Worked questions on a minibinder for an archaeal RNA 2',3'-cyclic phosphodiesterase

The target is RNA 2',3'-cyclic phosphodiesterase from Archaea, an enzyme that opens cyclic phosphates at RNA ends; the chain shown may be one domain of it. The binder is a 64-residue minibinder.

Target sequence: MRTFISIDLPKEIKDYLYEIQNKLKSLPAKIKWTSKKTLHLCLFFIGEINENKLQQIKEKLNNIKFKKFEAYLDKIGFFPDENYIRIIWVGLNPKNKIIELQQKIDSELLDLIKRDKEFKVHITLGRVKFIKNKQEFKEKAKINIEKKSFQINEFKLIQSVLTKDGPQYKDLEVYKLK

Starting binder sequence: DEAVEELLDELFADPIFMSYVPAEELVAKFRRRGLSREQMAVVLYVAGYDIREFLARYWDEIQR

All structures and binding outcomes here are computed predictions; nothing was measured in a laboratory.

The target's site has several distinct patches. Arg86, Arg127 and Lys129 form a positively charged stretch, with Lys32 also in the site. Phe4, His40, Cys42 and Phe45 offer a mostly greasy surface, with Arg2 close by. Asp116 and Lys117 put opposite charges side by side, and Pro80, Asp81 and Tyr84 make up another edge.

In the starting model, the binder's helix 1 faces the positive stretch with Glu5, Asp9 and Phe12. The loop from Asp14 to Pro22 covers the greasy surface, with Ile16 touching all four of its residues. Ala23, at the start of helix 2, meets Asp116, while Tyr45 and Val46 on helix 3 reach the Tyr84 edge. Each variant below is compared with the running best, which at first is this starting design.

Q: Does the binder bind the target better with A23F? Ala23 opens helix 2 and rests against the target's Asp116.

A: No, the prediction is worse, and the starting design remains the running best. Phe23 still touches Asp116, but the modelled binder shifts: Asp9 trades its salt bridge with Lys129 for one with Arg86, and Asp14 loses its hydrogen bond to Ser160. A likely reason is size, since a bulky ring replaces a very small side chain.

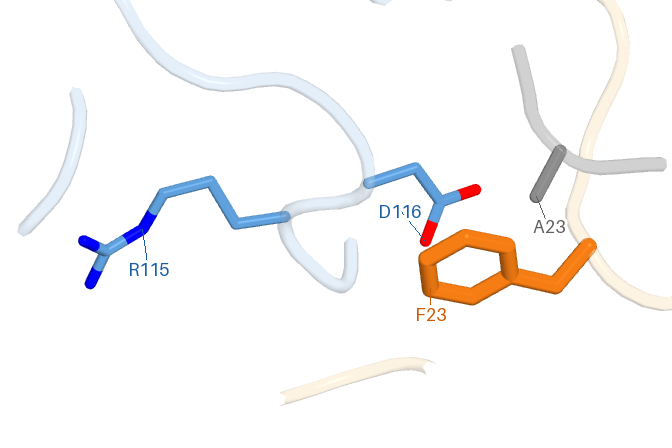
Close-up of A23F, with the old side chain in gray, the new one in orange, and the target's Arg115 and Asp116 in blue. Only one of the repeated predictions is pictured each time, with dashes for its possible hydrogen bonds; the description keeps to bonds found in a majority of the models.

Q: If we swap in the I16H + Y20M + V46W variant, does the binder hold onto the target any differently? Ile16 touches the target's Phe4, His40, Cys42 and Phe45. Tyr20 lies against Phe45 and Lys117 and hydrogen-bonds to the backbone of Asp116. Val46, on helix 3, touches Tyr84 and Arg86.

A: Yes, it is predicted to lose hold by a large margin, so the running best is unchanged. The model gives no placement reliable enough to read new contacts from. Polar His16 probably suits the greasy surface less well than Ile16, but three mutations came together and none can be blamed alone.

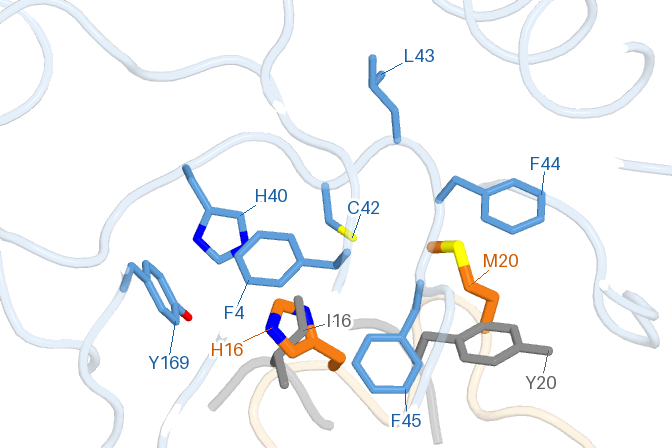
Close-up of I16H and Y20M beside the target's Phe4, His40, Cys42, Leu43, Phe44, Phe45 and Tyr169.

Q: Hey, E24M + Y45S + R57F: good idea or bad idea for binding? Glu24 sits near the target's Asp116, a like charge. Tyr45 lies against Pro80 and Tyr84 and hydrogen-bonds to Asp81. Arg57, on helix 4, forms a salt bridge with Asp116 but also sits near Lys114, another like charge.

A: Bad idea; binding is predicted to drop, and the running best stays. Met24 and Phe57 find no lasting partner on the target, and Ser45 has only slight contact with Pro80 and Tyr84. Ser45 is probably too small to replace the tyrosine ring, though the loss can't be divided among the three mutations.

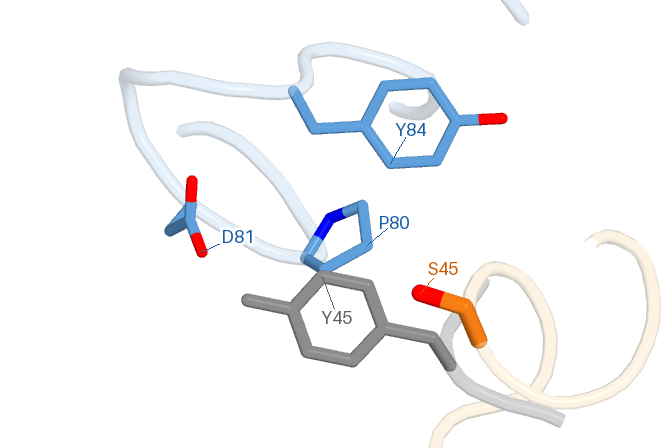
Close-up of Y45S beside the target's Pro80, Asp81 and Tyr84.

Q: Say we engineered I16V + S19P + A47E into the binder. Gain, loss, or no real change in binding? Ile16 covers Phe4, His40, Cys42 and Phe45 of the target, Ser19 hydrogen-bonds to His40, and Ala47 makes a backbone hydrogen bond to Lys117.

A: A predicted loss; the starting design is still the running best. The modelled position is too uncertain to give new contacts. Pro19 has no hydroxyl with which to replace serine's bond to His40, which may contribute, but the variant doesn't separate its three mutations.

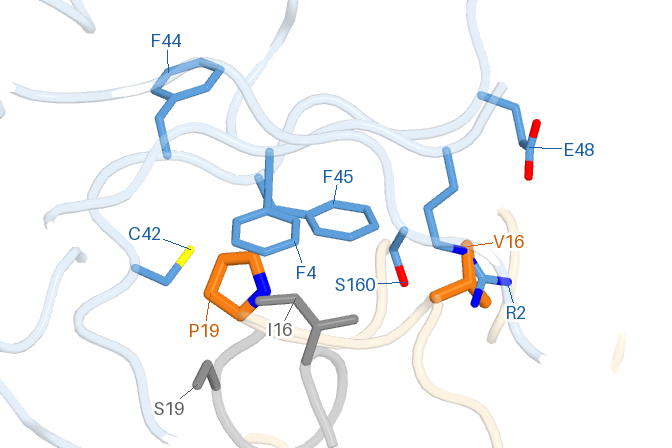
Close-up of I16V and S19P, laid onto the earlier design's pose, with the target's Arg2, Phe4, Cys42, Phe44, Phe45, Glu48 and Ser160.

Q: Does the binder bind the target better with M18L + S19I? Both residues are in the loop: Met18 touches the target's Thr124 and Arg127, and Ser19 hydrogen-bonds to His40.

A: Yes, the prediction is better, and this pair becomes the running best. Leu18 keeps only Arg127, while Ile19 touches Ile87 and makes a backbone hydrogen bond to Lys117. Phe12 also gains Lys32, Thr124 and Gly126, although Pro15, Tyr20 and Ala23 each give up a contact. Greasy Ile19 meeting greasy Ile87 plausibly helps, but the two mutations were not tried apart.

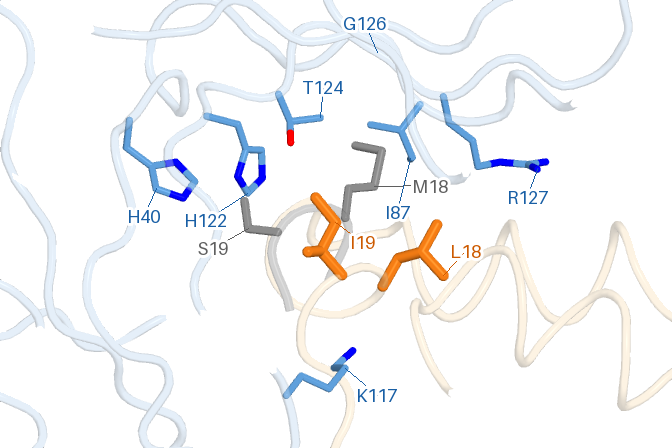
Close-up of M18L and S19I beside the target's His40, Ile87, Lys117, His122, Thr124, Gly126 and Arg127.

Q: If we swap in the F12I variant, does the binder hold onto the target any differently? In the running best, Phe12 on helix 1 touches the target's Lys32, Thr124, Gly126 and Arg127.

A: Yes, it is expected to lose hold badly, so F12I is not carried forward. Ile12 keeps only Arg127, and Leu18 loses its own contact with that residue. New touches from Ile19 to Phe79 and from Val46 to Tyr84 don't make up for this. The likely reason is that isoleucine is smaller than phenylalanine and has no aromatic ring.

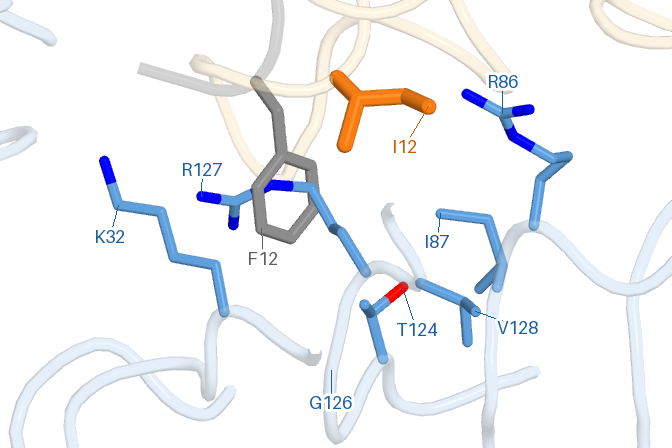
Close-up of F12I beside the target's Lys32, Arg86, Ile87, Thr124, Gly126, Arg127 and Val128.

Q: Hey, D9T: good idea or bad idea for binding? Asp9, on helix 1, forms salt bridges with the target's Arg127 and Lys129.

A: Bad idea; predicted binding drops far below the running best, which stays. Thr9 makes no lasting contact with the target. Glu5 also loses its salt bridge with Arg127, and Phe12 loses Lys32 and Thr124. Threonine carries no charge, so it probably can't answer two positive residues.

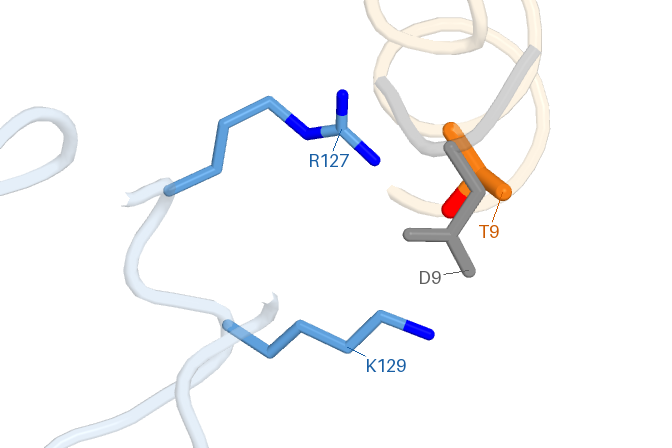
Close-up of D9T beside the target's Arg127 and Lys129.

Q: Say we engineered Y20N into the binder. Gain, loss, or no real change in binding? In the running best, Tyr20 in the loop touches the target's Cys42, Phe45 and His122.

A: A predicted gain, and Y20N joins the running best. Asn20 keeps only Phe45, so the variant scores as better with fewer contacts at this position. The contacts don't explain why.

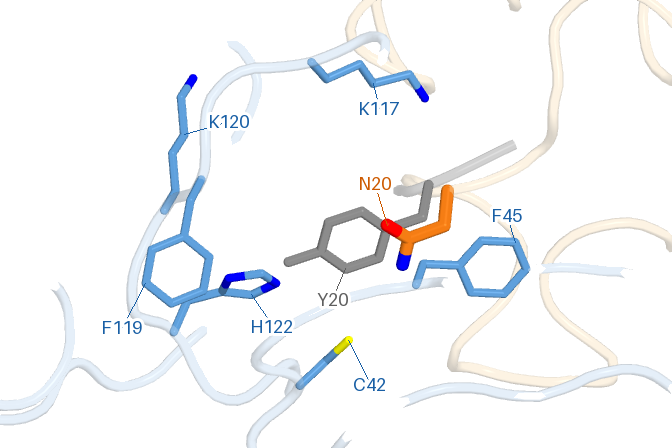
Close-up of Y20N beside the target's Cys42, Phe45, Lys117, Phe119, Lys120 and His122.

Q: Does the binder bind the target better with L8R + F12T + F17Q? Leu8 touches the target's Arg127, Phe12 covers Lys32, Thr124, Gly126 and Arg127, and Phe17 in the loop lies against Arg2 and Phe45.

A: No, it is predicted to be much worse, and the running best holds. No dependable placement comes out of the model. Arg8 would bring a positive charge to an already positive patch, a plausible problem, but the three mutations can't be told apart.

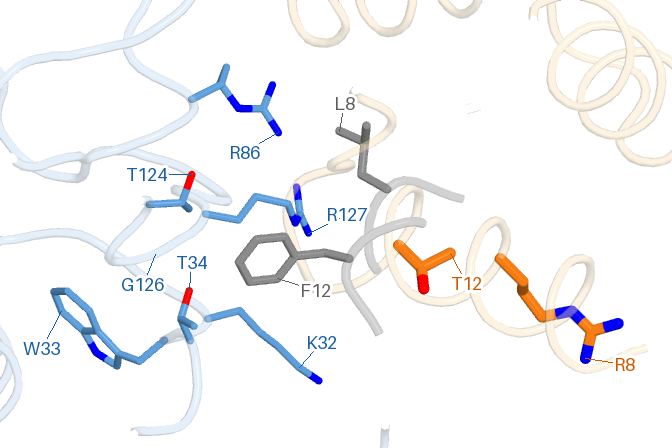
Close-up of L8R and F12T, laid onto the earlier design's pose, with the target's Lys32, Trp33, Thr34, Arg86, Thr124, Gly126 and Arg127.

Q: If we swap in the F17Y variant, does the binder hold onto the target any differently? Phe17 touches the target's Arg2 and Phe45.

A: Not really; predicted binding is about the same, and the running best keeps Phe17. Tyr17 touches the same two residues. Both side chains are aromatic and close in size, which probably explains the tie.

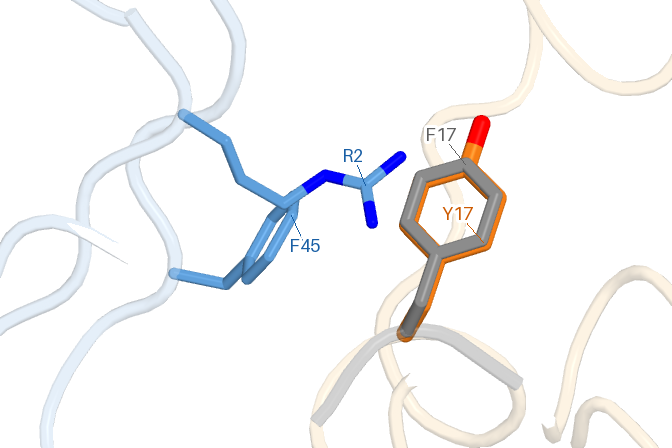
Close-up of F17Y beside the target's Arg2 and Phe45.

Q: Hey, E5Q + V46K: good idea or bad idea for binding? Glu5, on helix 1, forms salt bridges with the target's Arg86 and Arg127, and Val46 touches Arg86.

A: Bad idea; binding is predicted to drop sharply, and the running best is kept. The new side chains can't be placed with confidence. Together the mutations remove a negative charge and add a positive one near target arginines, which likely hurts, though neither was tried alone.

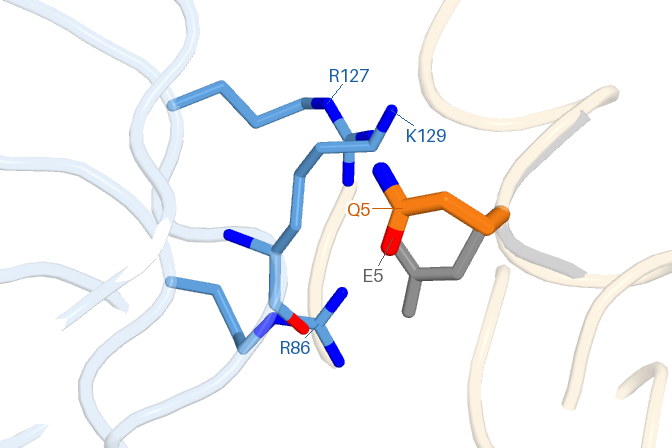
Close-up of E5Q, laid onto the earlier design's pose, with the target's Arg86, Arg127 and Lys129.

Q: Say we engineered F17Y + A23S + E38R into the binder. Gain, loss, or no real change in binding? Phe17 touches the target's Arg2 and Phe45, Ala23 has only marginal contact with Asp116, and Glu38 on helix 3 has no lasting contact.

A: A predicted gain, and all three mutations enter the running best. Tyr17 keeps its predecessor's contacts, Arg38 still touches nothing, and Ser23 hydrogen-bonds to Asp116 through both its side chain and its backbone. Since F17Y alone made no real difference, the polar serine facing Asp116 is a reasonable candidate, but neither A23S nor E38R was isolated.

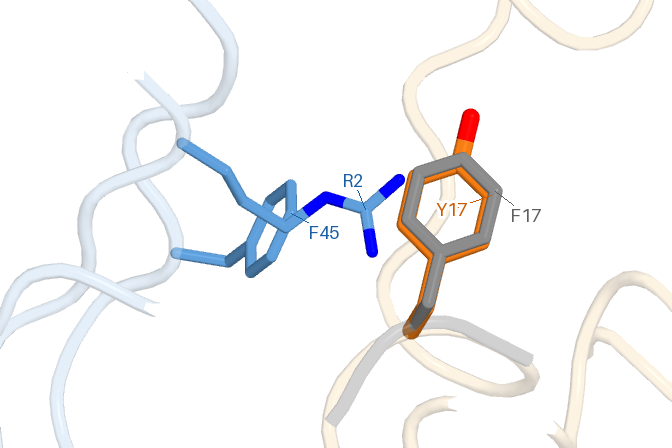
Close-up of F17Y, here as part of the triple variant, beside the target's Arg2 and Phe45.

Q: Does the binder bind the target better with L8Y? Leu8 touches the target's Arg127 from helix 1.

A: No, the prediction is far worse, and Leu8 stays in the running best. Tyr8 touches Arg86 and hydrogen-bonds to Tyr84, but Glu5 and Asp9 both lose their salt bridges with Arg127, and Phe12 loses Lys32. The larger tyrosine probably disturbs its charged neighbors.

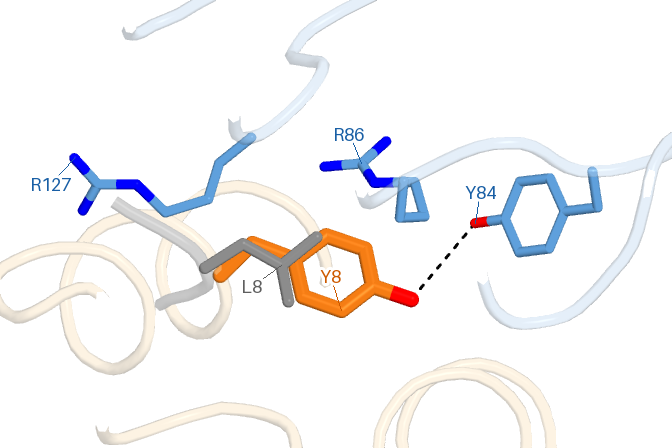
Close-up of L8Y beside the target's Tyr84, Arg86 and Arg127.

Q: If we swap in the A47Q variant, does the binder hold onto the target any differently? Ala47, on helix 3, makes a backbone hydrogen bond to the target's Lys117.

A: Yes, it is modelled as losing much of its hold, so the running best is unchanged. Gln47 keeps that same backbone bond. The losses lie elsewhere: Phe12 gives up Thr124 and Gly126, and Ser23 gives up its backbone bond to Asp116. Glutamine's extra bulk may be the cause, though the contacts don't show how.

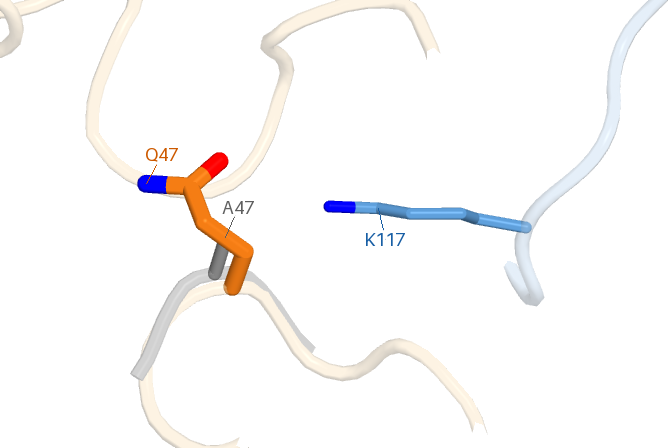
Close-up of A47Q beside the target's Lys117.

Q: Hey, L8Q + D14A + L18Y: good idea or bad idea for binding? Leu8 and Leu18 both touch the target's Arg127. Asp14 forms a salt bridge with Arg2, hydrogen-bonds to Ser160 and Tyr169, and touches Pro167.

A: Bad idea; predicted binding falls a long way, and the running best stands. The model is too unsure of the new pose to list contacts. Ala14 has no charge to offer Arg2, a probable part of the loss, but the mutations arrive as a set.

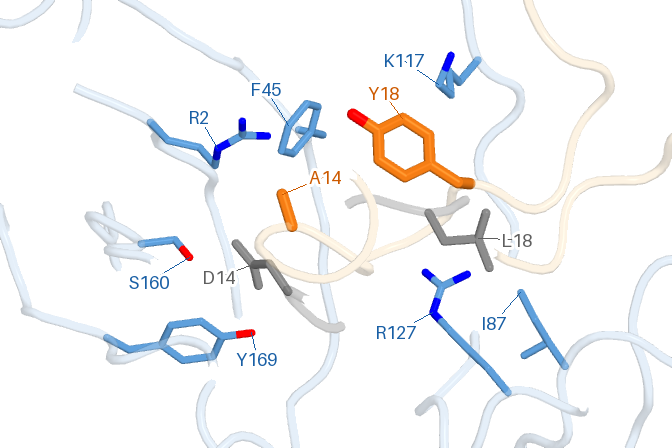
Close-up of D14A and L18Y beside the target's Arg2, Phe45, Ile87, Lys117, Arg127, Ser160 and Tyr169.

Q: Say we engineered E5D + D9E + V46W into the binder. Gain, loss, or no real change in binding? Glu5 pairs with the target's Arg86 and Arg127, Asp9 with Arg127 and Lys129, and Val46 touches Arg86.

A: A large predicted loss; the running best remains. Asp5 and Glu9 keep their negative charges yet make no lasting contact, while Trp46 moves to Val128. Leu8 loses Arg127, and Phe12 loses Lys32 and Thr124. Side-chain size may matter here as well as charge, but the bulky Trp46 could equally be involved.

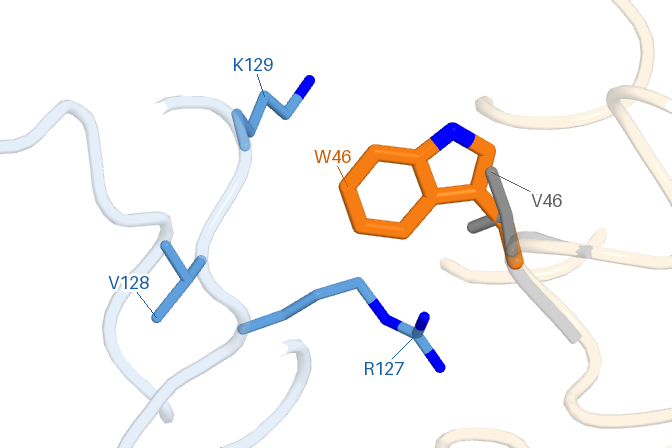
Close-up of V46W, with the old binder laid onto the new pose, beside the target's Arg127, Val128 and Lys129.

Q: Does the binder bind the target better with A3E + V27A? Neither Ala3 on helix 1 nor Val27 on helix 2 has a lasting contact with the target.

A: No, about the same by prediction, so the running best is left as it was. Glu3 and Ala27 touch nothing either. Asp9 gains a salt bridge with Lys32 and Leu18 gains Ile87, yet the outcome doesn't move. Both mutations lie away from the interface, which likely explains the small effect.

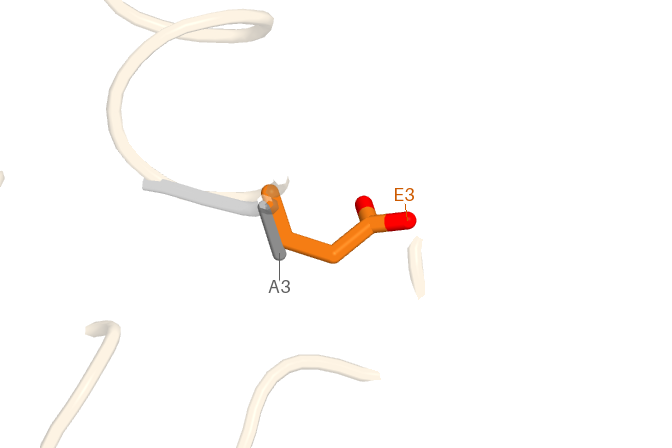
Close-up of A3E, where no target residue is close enough to be drawn.

Q: If we swap in the I16A + N20Y + S23A variant, does the binder hold onto the target any differently? Ile16 touches the target's Phe4, His40, Cys42, Phe45 and Tyr169, with a backbone hydrogen bond to Tyr169. Asn20 touches Phe45, and Ser23 bonds to Asp116 through side chain and backbone.

A: Yes, it is predicted to lose hold, and the running best is kept. Ala16 retains only Cys42 and Phe45. Tyr20 gains Cys42, His122 and a hydrogen bond to the backbone of Lys120, while Ala23 keeps just the backbone bond. Asp14 also loses its salt bridge with Arg2. Alanine is probably too small to fill the place of Ile16, but the loss is shared by three mutations.

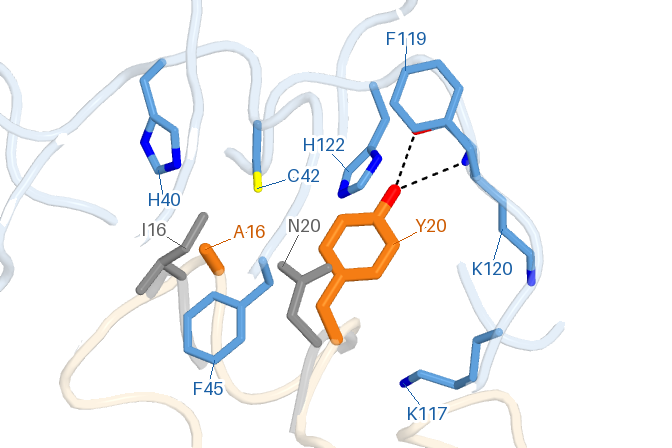
Close-up of I16A and N20Y beside the target's His40, Cys42, Phe45, Lys117, Phe119, Lys120 and His122.

The overall best is therefore the starting design with F17Y + M18L + S19I + Y20N + A23S + E38R. It is predicted to bind far better than the start, and the model is confident of its interface.

Final binder sequence: DEAVEELLDELFADPIYLINVPSEELVAKFRRRGLSRRQMAVVLYVAGYDIREFLARYWDEIQR

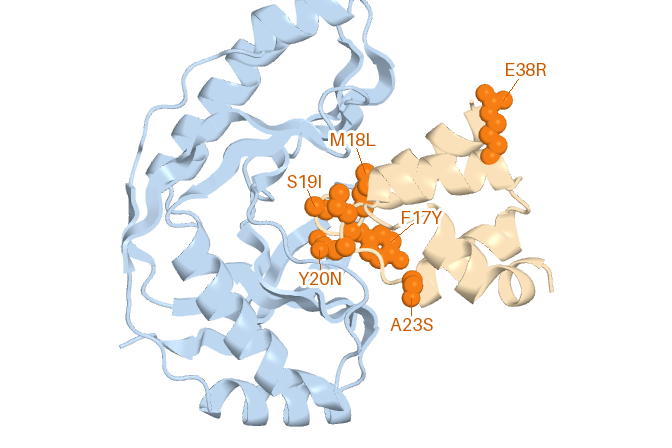
The whole final complex, with the target in pale blue, the binder in pale orange, and the side chains that differ from the start as orange spheres.

What does this target want from a binder? On helix 1, the predictions favor negative charge facing Arg86, Arg127 and Lys129. Asp9 has the clearest support, since D9T fails alone; Glu5 changed only in losing groups. Between them, position 8 favors leucine over tyrosine, and position 12 favors phenylalanine over the smaller isoleucine.

In the loop, position 16 appears to want a full-sized greasy side chain against Phe4, Cys42 and Phe45, though histidine, valine and alanine were each tried only in company. Position 17 accepts either phenylalanine or tyrosine. Leucine at 18 with isoleucine at 19 is favored as a pair, and asparagine is favored over tyrosine at 20, for reasons the contacts leave open. Asp14, facing Arg2, looks worth keeping, on less certain evidence.

Facing Asp116, position 23 favors something small: phenylalanine is predicted to hurt, and serine appears in a winning group. On helix 3, Ala47 is best left alone, and Tyr45 and Val46 are sensibly kept, as their replacements appeared only in losing groups.

The predictions advise against removing negative charge beside the target's arginines and lysines, adding positive charge there, or forcing bulk into positions 8, 23 and 47. They also warn against simply counting contacts: Y20N improves the prediction with fewer of them.